Student: How can a nanobody grip a site where greasy helix and strand surfaces lie among acidic and basic side chains? The target is a DUF7768 domain-containing protein from Bacillota.

Target: MKHEKLVYICSPLKGDVEKNILRAKRYCRFAYSKGFIPIAPHIIFTSFLDDDNQDERQDGMQMGLKLLLKCHEIWVFGDVVSEGMVIEIKMAKNYRIPIRRFNAFCDEVEGDILCLKTME

Starting nanobody: QVQLVESGGGMVQPGGSLRLSCAASGFTSSNTLDSWVRRAPGKGPEWVSYIGERSGTRIYADSVKGRFTISRDNAKNTLYLQMNSLKPEDTALYYCAREDYSDDGFHQYWGQGTQVTVSS

Here is the predicted structure of the unmutated complex.
């Protein structure tokens, strides 16, 4: 069935914020075209939360992680990972949410985005 | 040569408090994510808390939220975990870990662990 599964869009925001938001919208369009419901909290929350306010920055991260835990998959886009992206990817691994990796052109790429050793 | 060395573990009664420390040395990267992970007897590793160096973002597992506080003293290059209102289920070997996510790849570093035992 189409548009039944949620996918969390994990992509850069900091740096060139305007370009990164435009890229994130393209990633959402790509996920939609694949029959998924895209969830991109970093596009939405930046429109009404102040990233310079430490409490609001923390709340934005917490709300985004709550949404991630309700998604069926996380899709990681781009060649560079930010601190916020690292946190999202590690949370997905902790909760065994499937991770797919794409370059900025939405081509799926191979390889572990994070090379992490577990204690097991 | 890089090192993470935990200290501050011990035996404490339920309701008590402990402060764990993790001294880091030999690291040159500014792109890091620091964390506490615990392993209870007969169980696999459980993440406890993350702290991002750049943002100061702090994320806690639900089991410890409100009781534990992660912090970092950059001048001493030391990570802390303040543990209050301790319960018998907090008994575990506690490790600090550092993720280096700089452009040349991801590297994960672990300490040797410090034992926390909560019992009457």
């Amino acid at each position: 069935m189409k548009h039944e599964k949620l996918v969390y869009i994990c992509s850069p925001l900091k740096g060139d914020v305007e370009k990164n938001i435009l890229r994130a919208k393209r990633y959402c369009r790509f996920a939609y075209s694949k029959g998924f419901i895209p969830i991109a909290p970093h596009i939405i929350f930046t429109s009404f939360l102040d990233d310079d306010n430490q409490d609001e920055r923390q709340d934005g991260m917490q709300m985004g992680l709550k949404l991630l835990l309700k998604c069926h998959e996380i899709w990681v886009f781009g060649d560079v990972v930010s601190e916020g992206m690292v946190i999202e990817i590690k949370m997905a691994k902790n909760y065994r949410i499937p991770i797919r990796r794409f370059n900025a052109f939405c081509d799926e790429v191979e390889g572990d985005i994070l090379c992490l050793k577990t204690m097991e | 040569q890089v090192q993470l060395v935990e200290s501050g573990g011990g035996m404490v009664q339920p309701g008590g408090s402990l402060r764990l420390s993790c001294a880091a040395s030999g690291f040159t990267s500014s792109n890091t994510l620091d964390s506490w992970v615990r392993r209870a007897p007969g169980k696999g590793p459980e993440w406890v808390s993350y702290i991002g160096e750049r943002s100061g973002t702090r994320i806690y597992a639900d089991s410890v939220k409100g009781r534990f506080t992660i912090s970092r003293d950059n001048a001493k290059n030391t990570l802390y975990l303040q543990m209050n209102s301790l319960k018998p289920e907090d008994t575990a070997l506690y490790y600090c870990a550092r993720e280096d996510y700089s452009d040349d790849g991801f590297h994960q570093y672990w300490g040797q662990g410090t034992q926390v035992t909560v019992s009457s």

Tutor: Every structure and binding change here is computed, not measured. Numbering runs sequentially along each chain, without an antibody scheme.

Student: What does Y101K + D103G do in the binder's CDR3?

Tutor: Predicted binding is greatly reduced. Tyr101 lay against target Glu83 and Val86, while Asp103 had no stable partner. Losing the ring may be responsible, but the mutant cannot be placed reliably.

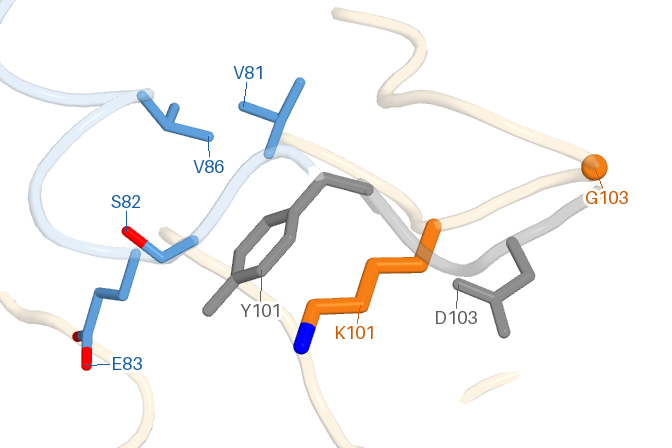
Y101K + D103G near target Glu83 and Val86, with old side chains gray, new ones orange and target residues blue. Each close-up shows one of several predicted models, with close polar atoms joined by dashes; the description keeps to bonds found in a majority of the models.

Student: And T57F + E99D?

Tutor: The modelled interface improves, making this the current lead. In CDR2, Thr57 touched only target Met61; Phe57 also reaches target Arg57, Gln58 and Ile87, plausibly burying more surface. Asp99 keeps the salt bridge to target Lys90. Neither replacement is tested alone.

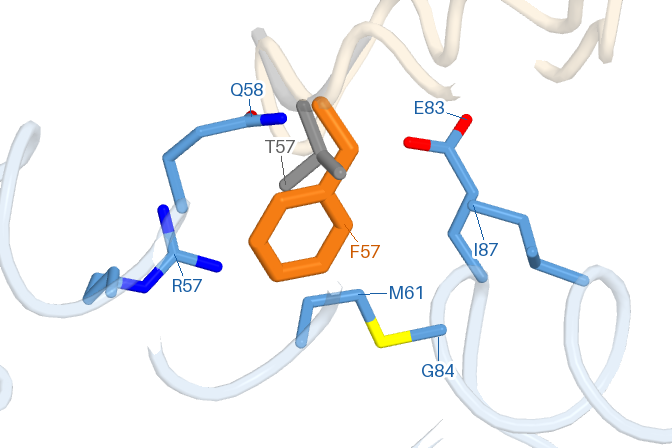
T57F beside target Arg57, Gln58, Met61 and Ile87.

Student: What about R54S + S55T + R58K + Y101K?

Tutor: Predicted binding falls sharply, with no dependable pose. Binder residues 54, 55 and 101 hydrogen-bonded to target Glu83, and residue 58 to target Gln58. Y101K again accompanies a loss, though never by itself.

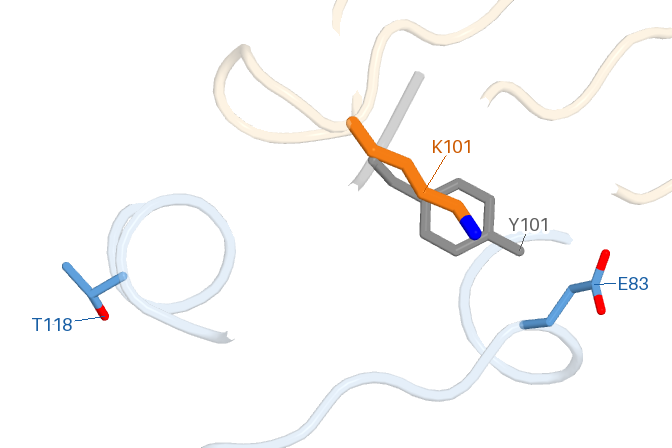
Y101K near target Glu83 and Thr118.

Student: S102A + F106H?

Tutor: Predicted binding is essentially unchanged, so the current lead stays. Ser102 only grazed target Thr118. His106 keeps the phenylalanine's contact with target Leu114 but not Val86, suggesting that phenylalanine is dispensable here.

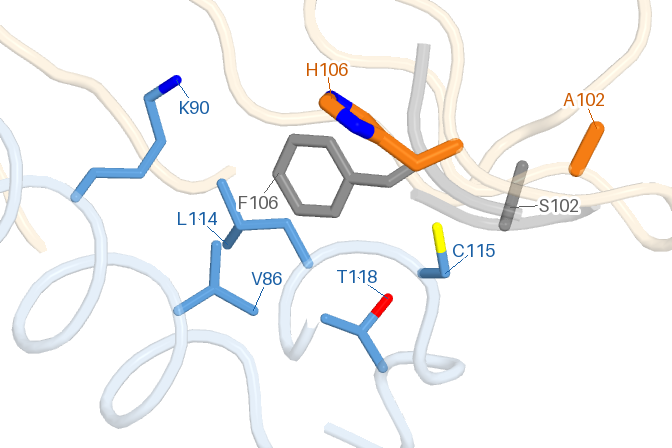
S102A + F106H with target Val86, Leu114 and Thr118.

Student: How does T32E + L33T fare in CDR1?

Tutor: It is predicted to diminish binding greatly, and its placement is uncertain. Leu33 rested on target Ile87, and Thr32 skimmed target Glu83. Lost hydrophobic contact and repulsion between acids are both possible causes.

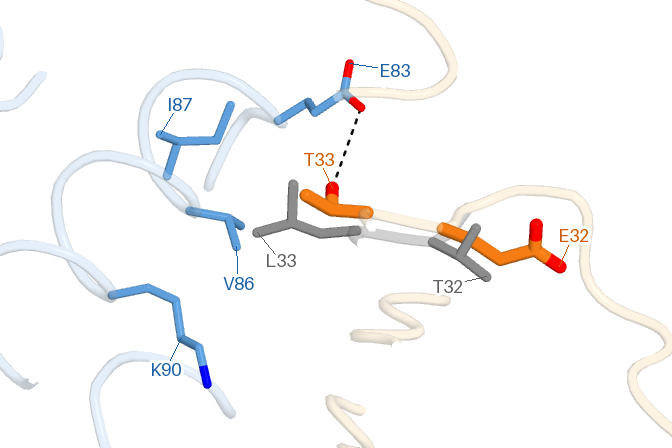
T32E + L33T near target Glu83 and Ile87.

Student: What follows from G52T + E53S + D103G + Q108E?

Tutor: Predicted binding is improved, and all four are carried forward. Where glycine hardly made contact, Thr52 hydrogen-bonds to target Glu83 and meets target Ile87, suiting its half-polar, half-greasy side chain. Glu108 turns a glancing contact with target Lys90 into a salt bridge. Ser53 may ease repulsion near target Glu83, while residue 103 still lacks a steady partner.

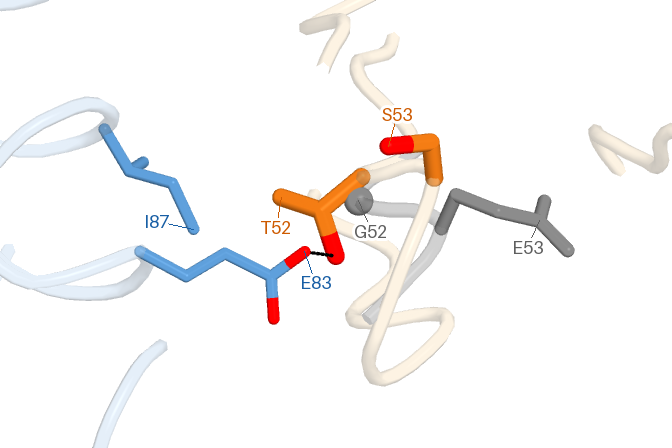
G52T + E53S beside target Glu83 and Ile87.

Student: And Y50V + R58S + G105F?

Tutor: Predicted binding stays about level, so none is kept. Tyr50 touched target Met91 and hydrogen-bonded to target Asn94; Val50 meets target Ile87 instead, while binder Trp47 picks up Met91, perhaps compensating. Ser58 preserves the backbone bond to target Gln58, and Phe105 finds no lasting contact.

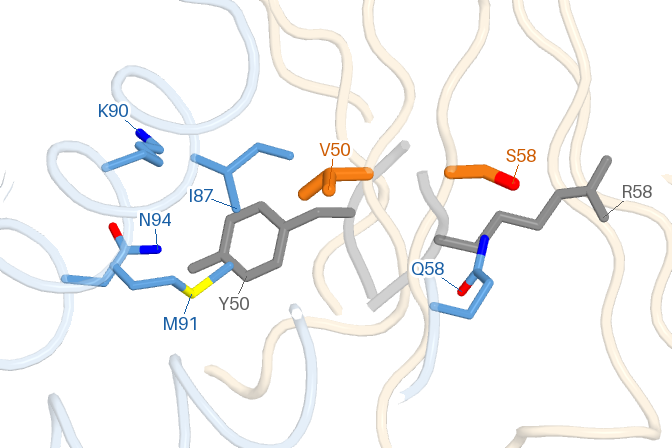
Y50V + R58S with target Gln58, Ile87, Met91 and Asn94.

Student: What does G105I + F106V + H107F do?

Tutor: It is predicted to boost binding and becomes the current lead. Previously little engaged, binder positions 105 and 107 now lie against target Ile113, and Cys115 and Lys117, respectively. Val106 retains target Val86 and Leu114, adds Val81, and trades a backbone bond with Leu114 for bonds with Ile113 and Cys115. Beta-branched residues favor extended backbones, which may help CDR3 pair with this target strand.

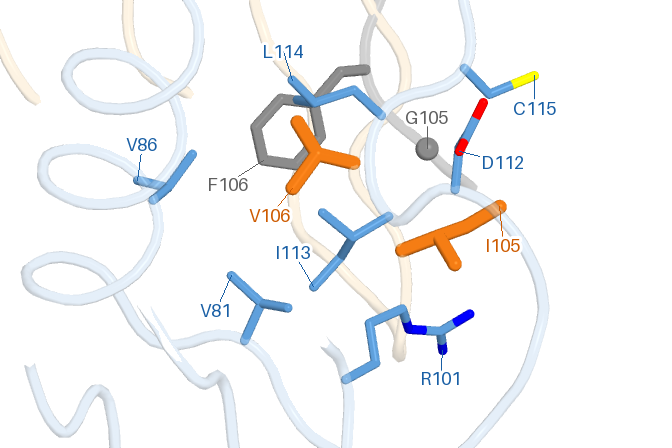
G105I + F106V against target Val81, Val86, Ile113, Leu114 and Cys115.

Student: F107N + Y109S?

Tutor: The modelled interface deteriorates badly. Phe107 covered target Cys115 and Lys117, and Tyr109 covered target Lys117 and Met119. Neither small polar replacement holds a contact, probably because neither offers a ring's broad surface.

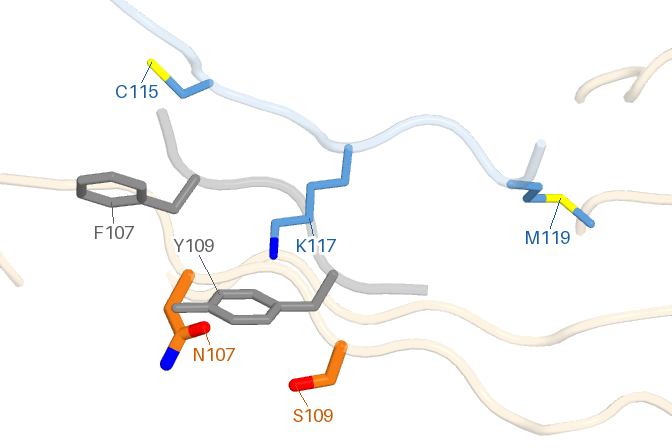
F107N + Y109S near target Cys115, Lys117 and Met119.

Student: How about S53N + G103N + V106I?

Tutor: Predicted binding drops steeply, and the nanobody shifts. Residue 103 loses a backbone bond to target Val81, and residue 106 leaves the strand for target Lys90, Lys93 and Asn94. Residue 53 remains peripheral. The loop may need glycine's flexibility, valine's compactness, or both.

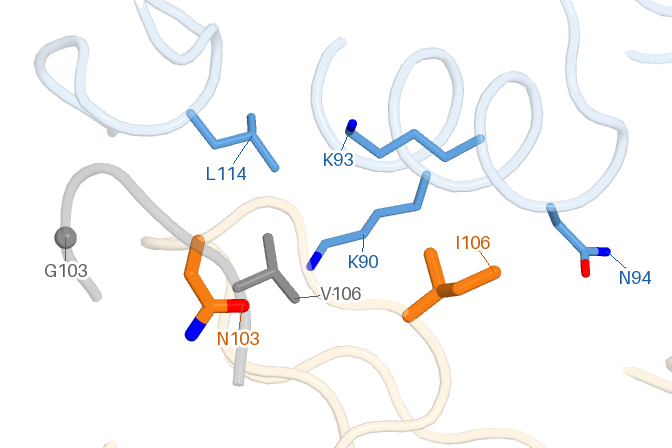
G103N + V106I near target Lys90, Lys93 and Asn94, with the old binder laid onto the new pose.

Student: And S55T + Y101T + F107R?

Tutor: Predicted binding is much reduced. In an altered pose, Thr55 lacks serine's bonds to target Glu83, Thr101 gives up tyrosine's packing across target Val81, Ser82, Glu83 and Val86, and Arg107 disengages. New backbone bonds to target Gln58 and Thr118 apparently cannot compensate.

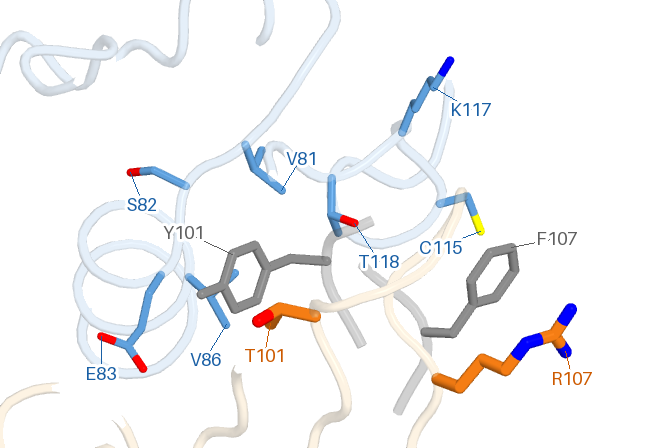
Y101T + F107R with target Val81, Glu83, Cys115 and Thr118.

Student: What happens with Y50I + S53D + F57V + Y109H?

Tutor: A large loss of binding is predicted, without a trustworthy pose to explain it. The three replaced aromatics covered target residues including Met91, Met61 and Met119, and Asp53 could return a negative charge near target Glu83.

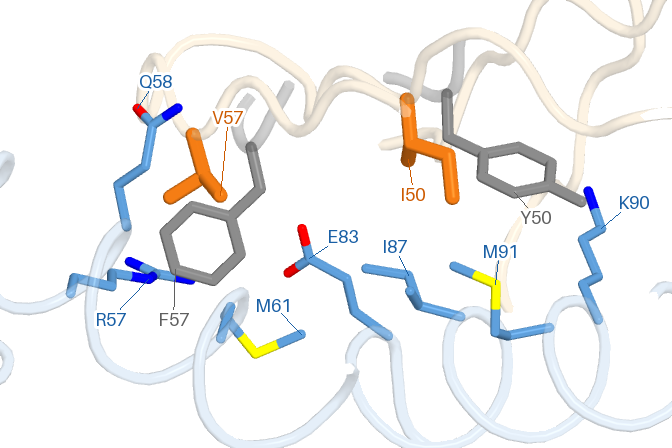
Y50I + F57V near target Arg57, Met61, Lys90 and Met91.

Student: R54T + F57R + Y109N?

Tutor: This mutant is predicted to diminish binding severely, and no arrangement is convincing. Binder Phe57 leaned on target Arg57 and Met61, so an arginine there might be repelled. Tyr109's packing and Arg54's backbone bond to target Glu83 are also at risk.

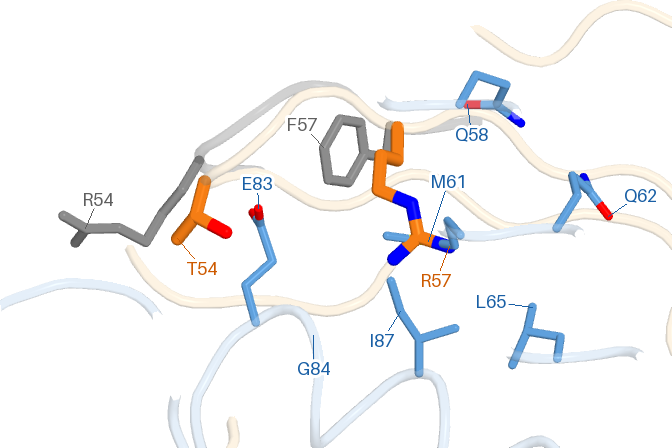
R54T + F57R laid onto the earlier pose, near target Gln58, Met61 and Glu83.

Student: What about S55D + I105L?

Tutor: The modelled interface deteriorates markedly. Ser55 hydrogen-bonded to target Glu83; Asp55 puts a like charge beside it, though it pairs with target Arg57. The binder moves, and residue 105 swaps target Ile113 for Val81, Ile89, Leu114 and Leu116. Disruption around Glu83 may outweigh that extra packing.

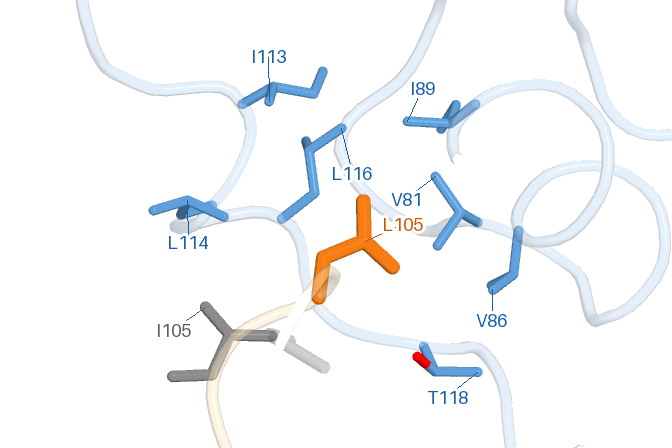
I105L among target Val81, Ile89, Leu114 and Leu116, with the old binder laid onto the new pose.

Student: And F57L + I105G + F107K?

Tutor: Predicted binding is far weaker. As the pose changes, Leu57 loses target Met61, Gly105 exchanges packing on target Ile113 for a backbone bond to Leu116, and Lys107 holds nothing steadily. Shedding hydrophobic surface is a likely cause.

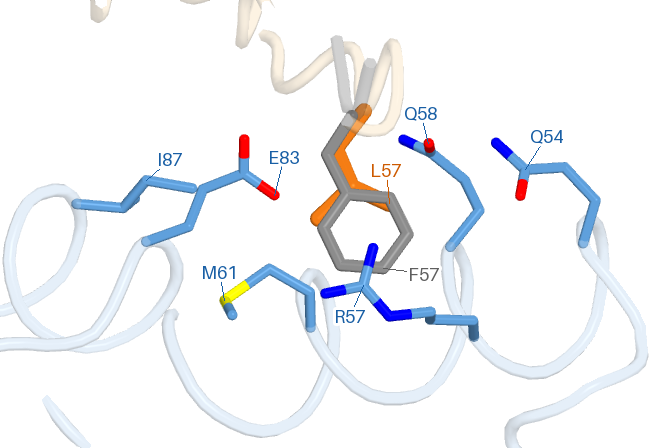
F57L beside target Arg57, Gln58 and Met61.

Student: How does V106L + F107D + E108W fare?

Tutor: The modelled interface deteriorates greatly. Binder positions 106 and 108 lose their backbone bonds along the target strand, and Asp107 loses the ring's contacts. Trp108 touches target Lys117 but cannot replace glutamate's salt bridges to target Lys90 and Lys93.

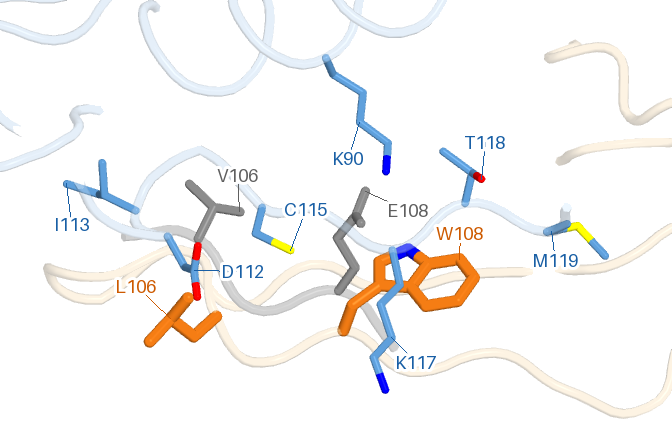
V106L + E108W near target Lys90, Ile113, Cys115 and Lys117.

Student: R54S + Y101F?

Tutor: Predicted binding is strongly reduced. Local contacts explain little: Ser54 still bonds to target Glu83, and Phe101 loses only target Val81. Binder Thr52 and Ser55 each lose a bond to Glu83, so the effect may be indirect.

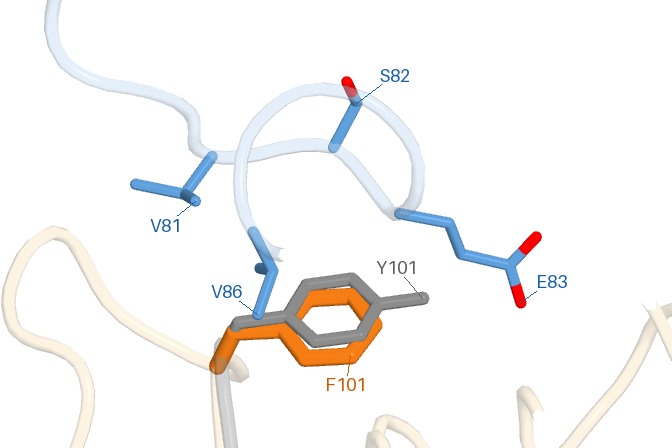
Y101F against target Val81, Ser82, Glu83 and Val86.

Student: And D99Y + V106L?

Tutor: Predicted binding declines heavily. Tyr99 gains packing on target Val86 and Ile89 but forfeits the salt bridge to target Lys90. With the binder displaced, Leu106 loses target Val81, Val86 and the Ile113 backbone bond. Either replacement could be responsible.

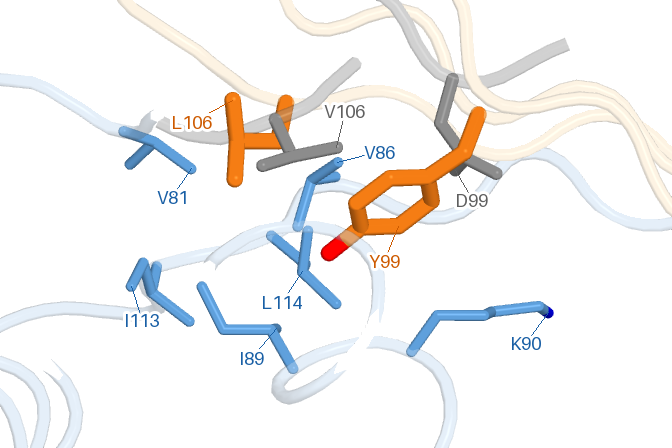
D99Y + V106L with target Val86, Ile89, Lys90 and Leu114.

Student: Which design comes out best overall?

Tutor: The one carrying G52T + E53S + T57F + E99D + D103G + G105I + F106V + H107F + Q108E. Its predicted binding is greatly improved over the start, and its interface is modelled with confidence.

Final nanobody: QVQLVESGGGMVQPGGSLRLSCAASGFTSSNTLDSWVRRAPGKGPEWVSYITSRSGFRIYADSVKGRFTISRDNAKNTLYLQMNSLKPEDTALYYCARDDYSGDIVFEYWGQGTQVTVSS

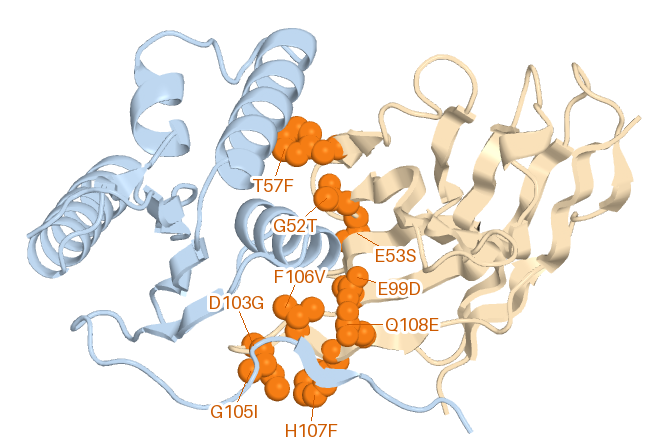
The final complex, with the target pale blue, the binder pale orange and side chains that differ from the start as orange spheres.

Student: So what does this target want?

Tutor: The predictions favor neutral hydroxyls at binder positions 52 and 55 for target Glu83, and acids at 99 and 108 for target Lys90, with Glu108 also reaching Lys93. Binder Leu33, Trp47, Phe57, Ile59 and Tyr101 supply hydrophobic cover for the helices. Along the target strand, they favor beta-branched Ile105 and Val106, backbone pairing through 106 and 108, and rings at 107 and 109.

They disfavor mutants that put an acid at binder position 55, enlarge Val106, replace Tyr101, or swap the rings at 57, 107 and 109 for smaller or charged groups. Because the replacements came in combinations, each single-position preference remains an inference.